Designing a nanobody against the C-terminal domain of an M1 peptidase

A proline set within a helix is the most distinctive residue of this site, and in the starting complex phenylalanine rings from the binder rest against it. Around it lie nonpolar side chains mixed with acidic ones. The target is the peptidase M1 leukotriene A4 hydrolase/aminopeptidase C-terminal domain-containing protein of a Sphingobacteriales bacterium, possibly just one domain of it, and the binder is a nanobody of 126 residues. All structures and binding outcomes here are predicted by a model, not measured.

Target sequence: MSSSKNSEIADLWYVIAVAASYEPAYPAMEQFLSRVGRRKFLEPLYGEMMTSGKQQMAKTIYNKYRQNYHPLAQHTFDEMVLGKK

Starting nanobody: QVQLVESGGGSVQAGGSLRLSCAASGNTDSLKQFGWFRQAPGKEREGVAALDTSFGLTYYADSVKGRFTVSLDNAKNTVYLQMNSLKPEDTALYYCAAARLFSLLGALSTSTYDYWGQGTQVTVSA

Residues are numbered sequentially along each chain, not by an antibody scheme. At the start, binder F55 in CDR2 and F102 and L104 in CDR3 cover a patch around target V15 and P44. The backbone of binder L104 and L105 hydrogen bonds to target E48, while binder L101 and S103 meet target T51. Salt bridges join binder K32 to target E43 and binder R100 to target E79. Each step makes substitutions in the working design, the best nanobody so far, and is compared with it.

1. The substitutions are S to I at position 54 in CDR2, with F to K at position 102 and L to N at position 104 in CDR3. S54 only grazes target P44, F102 lies against target V15 and P44, and L104 touches V15 while its backbone bonds to target E48. By the model, the variant is far less likely to bind. It cannot be placed reliably on the target, so no new contacts can be read. Putting charged and polar groups over a nonpolar patch is a plausible cause, though no substitution is tested alone. The starting design stays.

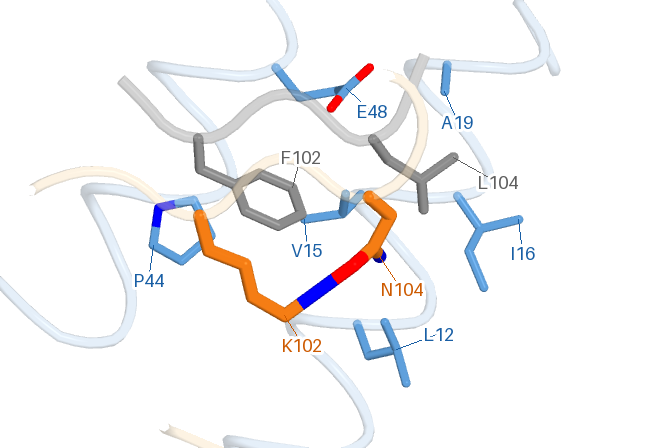
L to N at position 104 and F to K at position 102, with old side chains gray, new ones orange, and target residues including V15, P44 and E48 blue. In every panel, a dashed line is a polar contact in that particular model; the text counts only contacts that most of the models share.

2. This step combines F to M at position 55, S to A at position 103 and L to V at position 104. F55 spans target D11, L12, V15 and P44, S103 hydrogen bonds to target T51, and L104 meets target V15 and E48. Predicted binding becomes much less likely, with no dependable pose, and the set is dropped. All the new residues are nonpolar, so oiliness alone seems insufficient. The lost ring, the lost hydroxyl and the shorter reach of valine could each matter.

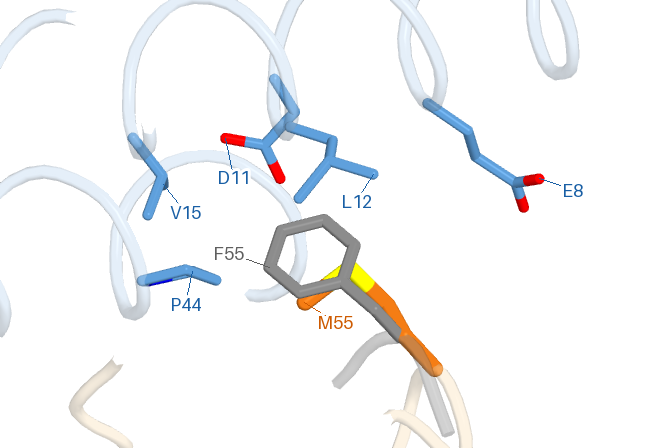
F to M at position 55, overlaid on the earlier pose beside target E8, D11, L12, V15 and P44.

3. The single substitution is L to I at position 31, a CDR1 residue with no lasting target contact. The model finds binding about as likely as before, and L31 stays. I31 also makes no steady contact, although binder S54 now settles against target P44. Moving a methyl branch on a side chain outside the interface apparently matters little.

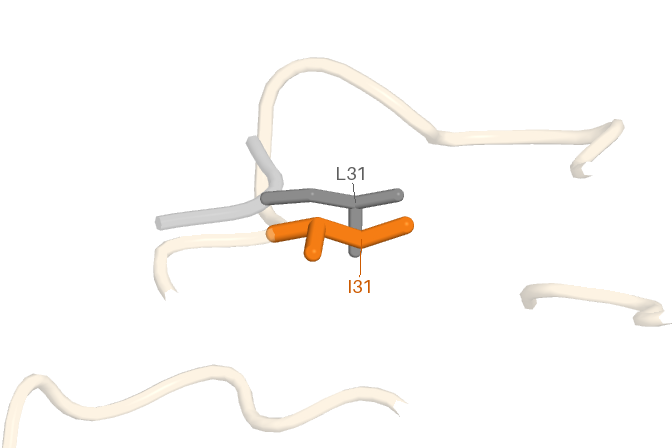
L to I at position 31, with no target residue near enough to draw.

4. Next comes R to E at position 100 in CDR3, where the arginine forms a salt bridge with target E79. This variant is less likely to bind, by the model, and R100 is retained. E100 has no stable partner on the target. The likely reason is electrostatic: reversing the charge removes an attraction and brings one carboxylate into the neighborhood of another.

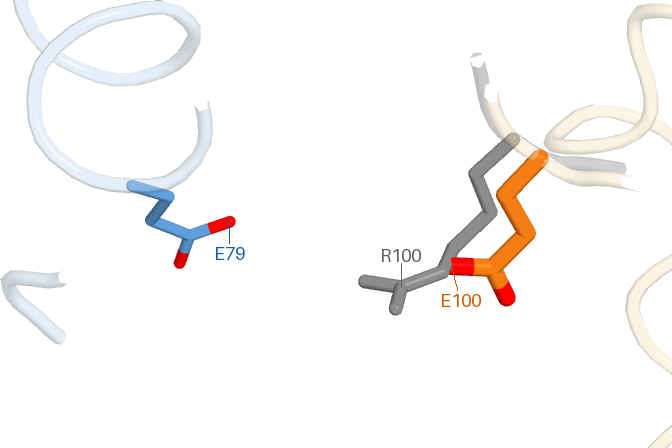
R to E at position 100, shown with target E79.

5. Here L to I at position 31 comes with S to G at position 111 and T to V at position 112, both in CDR3. None of the old residues holds a contact with the target. The model rates the variant more likely to bind, and it becomes the working design, carrying I31, G111 and V112 forward. The new residues make no steady target contacts either, so contacts do not explain the gain. An indirect effect on loop shape is possible.

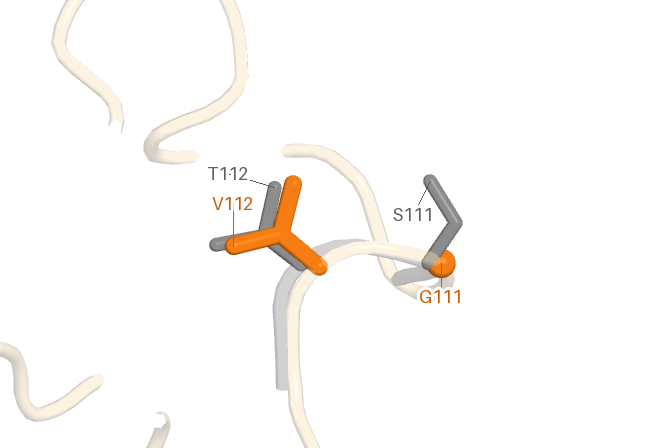
T to V at position 112 and S to G at position 111, with no target residue in drawing range.

6. The substitutions are I to L at position 31 and K to R at position 32 in CDR1, plus S to P at position 109 in CDR3. K32 lies against target E43 and forms a salt bridge with it, whereas I31 and S109 have no regular target partner. Binding is far less likely in the prediction, no trustworthy complex emerges, and nothing is kept. Arginine preserves the charge but has a broader tip, and proline restricts the backbone, so either might disturb the fit.

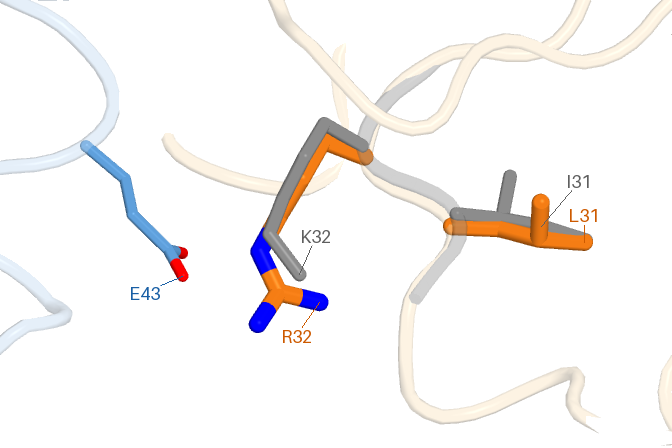
K to R at position 32 and I to L at position 31, superimposed on the earlier pose near target E43.

7. This step makes F to Y at position 55, F to H at position 102 and L to H at position 104. All the old side chains touch target V15, and both phenylalanines also touch target P44. The modelled chance of binding falls steeply, and the working design stands. No reliable pose is found. Each replacement brings polar atoms to the nonpolar patch, where burying them without suitable partners may be costly, but their separate effects are unresolved here.

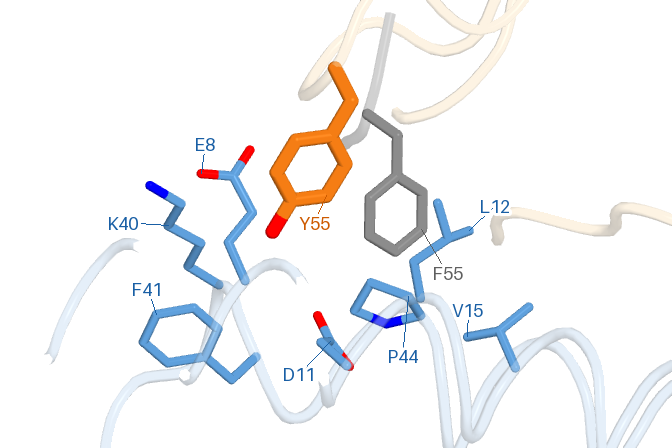
F to Y at position 55, overlaid on the earlier pose among target residues including D11, L12, V15 and P44.

8. Within CDR3, the changes are R to Y at position 100, L to P at position 101 and L to I at position 104. In the working design R100 only brushes target E79, L101 rests on target T51 and M80, and L104 contacts target V15 and E48. The result is much less likely to bind, by the model, and is discarded without a settled pose. Proline and the beta-branched isoleucine could both distort a stretch that uses its backbone to grip the target, and the lost positive charge may add to the cost.

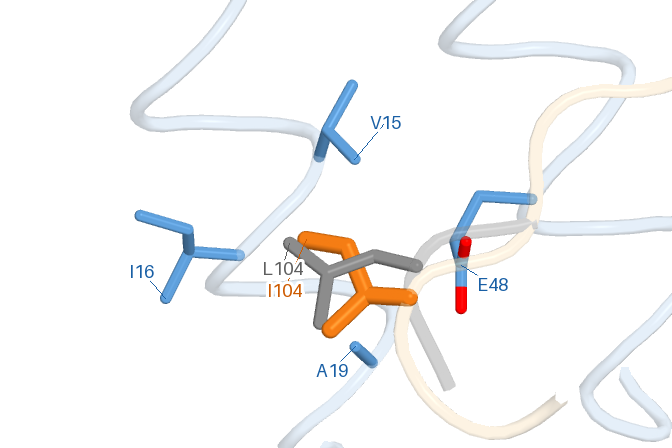
L to I at position 104, with target V15, I16, A19 and E48.

9. Now K to R at position 32 and S to P at position 109 accompany V to T at position 112. Of the old residues, only K32 engages the target, through E43. The model judges binding far less likely and gives no firm placement, so the working design is unchanged. Steps 6 and 9 share R32 and P109, which casts suspicion on that pair without telling us which member matters.

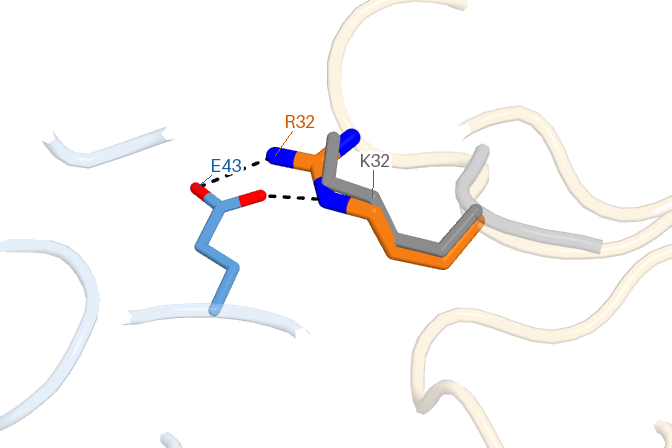
K to R at position 32, beside target E43.

10. The substitution F to H at position 102 is made alone, replacing the ring that sits on target V15 and P44. By the model, binding is less likely, and F102 stays. H102 keeps P44, hydrogen bonds to target E48 and makes a backbone hydrogen bond to target T51, but loses V15. Binder L104 gains packing against target I16 and E48, while the hydrogen bonds from binder S103 to T51 and from the binder L105 backbone to E48 disappear. The new polar contacts apparently fail to repay the lost packing and displaced bonds.

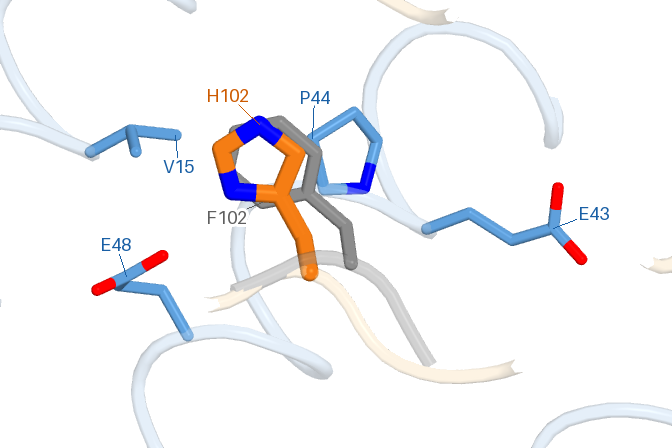
F to H at position 102, with target V15, E43, P44 and E48.

11. This step makes G to S at position 111, restoring the starting residue where glycine has no persistent target contact. The predicted likelihood of binding is essentially unchanged, and G111 remains. Serine finds no target partner either. Since positions 31 and 111 each look neutral when changed singly, the gain in step 5 may come from V112 or from the combination, but V112 is never isolated.

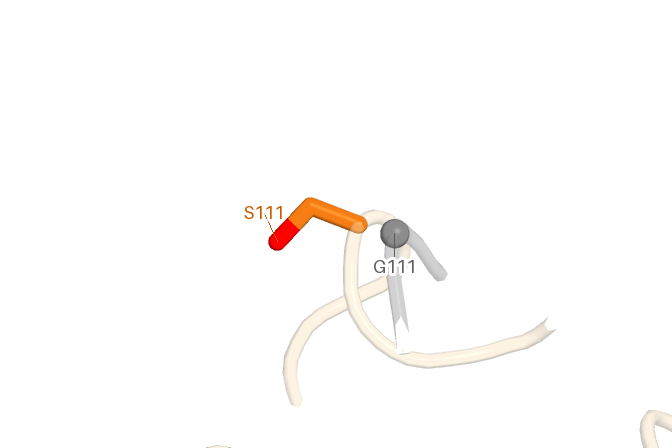
G to S at position 111, with no target residue close enough to show.

12. The substitution is F to I at position 102, exchanging the ring on target V15 and P44 for a branched aliphatic group. The variant is far less likely to bind, by the model, and is set aside with no credible pose. Isoleucine is nonpolar, yet it fares worse than histidine did. This suggests that the position needs the flat shape and reach of a ring, with the nonpolar ring of phenylalanine suiting it best among those tried.

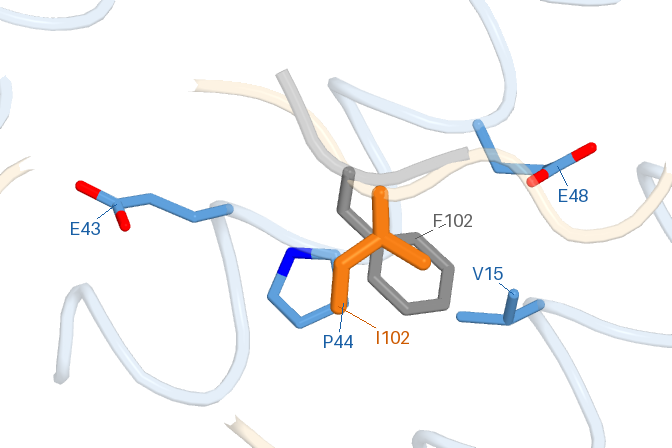
F to I at position 102, near target V15, E43, P44 and E48.

13. The step joins S to R at position 54, S to H at position 103 and L to W at position 105. S54 lightly touches target P44, S103 packs and hydrogen bonds with target T51, and L105 bonds through its backbone to target E48. The model makes binding much less likely, and none is adopted. There is no dependable complex to inspect. Every replacement is larger than the original, so crowding is a reasonable guess, although its location is unknown.

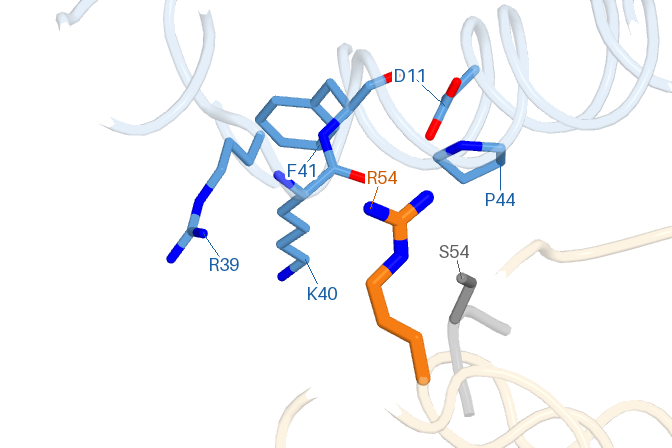
S to R at position 54, laid over the earlier pose with target D11, R39, K40, F41 and P44.

14. Here S to R at position 103 is tested alone, at the serine that nestles against target T51 and hydrogen bonds to it. Computed binding is far less likely, with no clear docking arrangement, and S103 stays. A long charged side chain probably cannot fit where serine does, even with acidic target E48 nearby. The alanine and histidine variants are consistent with a need for a small hydroxyl-bearing residue, though both carry other substitutions.

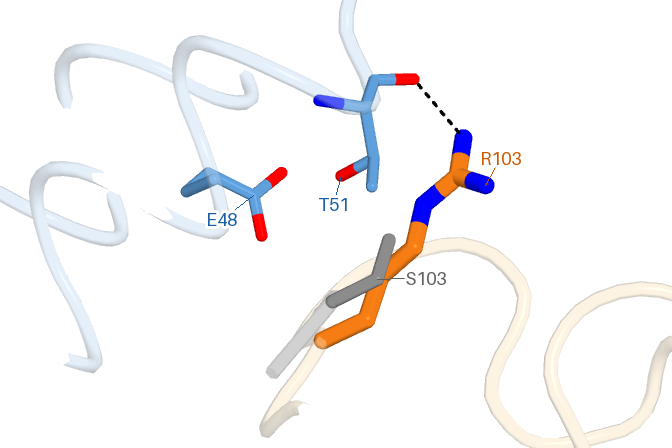
S to R at position 103, with target E48 and T51.

15. The substitutions are F to N at position 55 and L to R at position 57 in CDR2, with L to S at position 101. F55 covers target D11, L12, V15 and P44, L57 skims L12, and L101 lies on target T51 and M80. According to the model, this variant is much less likely to bind, and it is not kept. Its placement is uncertain. Stripping nonpolar surface from two loops at once is the probable cause, with the share of each change unknown.

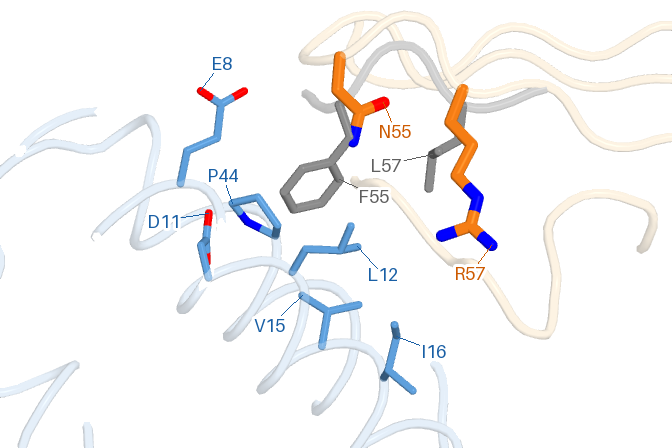
F to N at position 55 and L to R at position 57, overlaid on the earlier pose near target residues including D11, L12, V15 and P44.

16. This time F to N at position 55 comes with L to M at position 101 and L to R at position 105. F55 sits on the patch around target V15, L101 on target T51 and M80, and the L105 backbone bonds to target E48. The predicted chance of binding drops sharply, no reliable pose results, and the working design holds. N55 is common to this step and the previous one, so loss of the ring is a suspect, but M101 and R105 cannot be cleared.

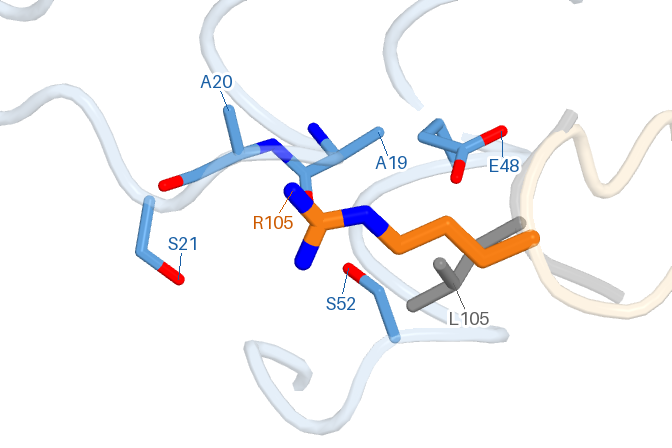
L to R at position 105, superimposed on the earlier pose with target A19, A20, S21, E48 and S52.

17. The substitution is Q to N at position 33 in CDR1, next to binder K32, where glutamine makes no steady target contact. By the model, the variant is far more likely to bind, and it becomes the working design. N33 has no steady contact either, but binder F102 gains a backbone-to-backbone hydrogen bond with target E48 and a backbone hydrogen bond to target T51. Shortening the side chain by one methylene may let CDR3 seat more closely. The gain belongs to this substitution, while that mechanism remains an inference.

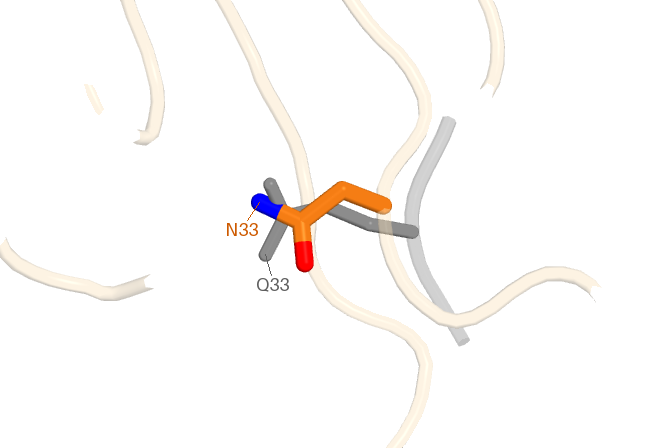
Q to N at position 33, with no target residue near enough to appear.

The best design overall is the one from step 17, which differs from the start by I31, N33, G111 and V112. It is predicted to be far more likely to bind than the starting nanobody, and its interface is modelled with confidence.

Final nanobody: QVQLVESGGGSVQAGGSLRLSCAASGNTDSIKNFGWFRQAPGKEREGVAALDTSFGLTYYADSVKGRFTVSLDNAKNTVYLQMNSLKPEDTALYYCAAARLFSLLGALSTGVYDYWGQGTQVTVSA

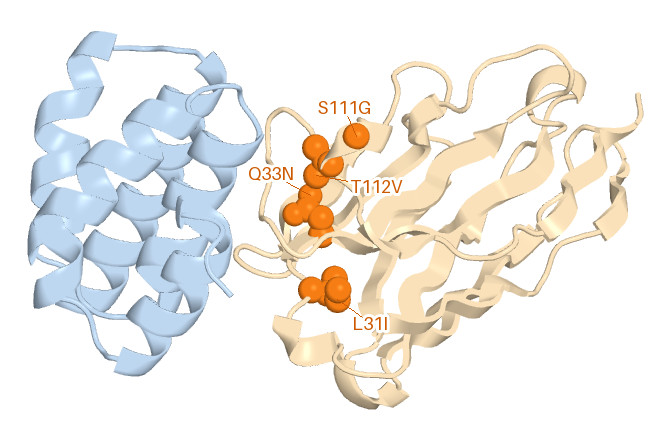
The whole final complex, with the target pale blue, the binder pale orange, and side chains that differ from the start as orange spheres.

For this target, the predictions favor nonpolar cover over V15 and P44, supplied by binder F55 and F102, with L104 joining them on V15. The case for phenylalanine is firmest at position 102, since positions 55 and 104 change only in combinations. Binder L101 on target T51 and M80, and binder L105 on target A19, extend this packing in the final design.

The favored polar contacts are a small serine at binder position 103 against target T51, and a CDR3 backbone that can hydrogen bond to target E48 from positions 102, 104 and 105. Positive side chains meet the flanking acids, binder K32 with target E43 and binder R100 with target E79.

The predictions disfavor histidine or isoleucine at binder position 102, arginine at 103 and a negative charge at 100. Less directly, they argue against polar replacements across the nonpolar patch and against R32 together with P109. What they favor is keeping the contact residues intact and making small changes beside them, above all asparagine at position 33.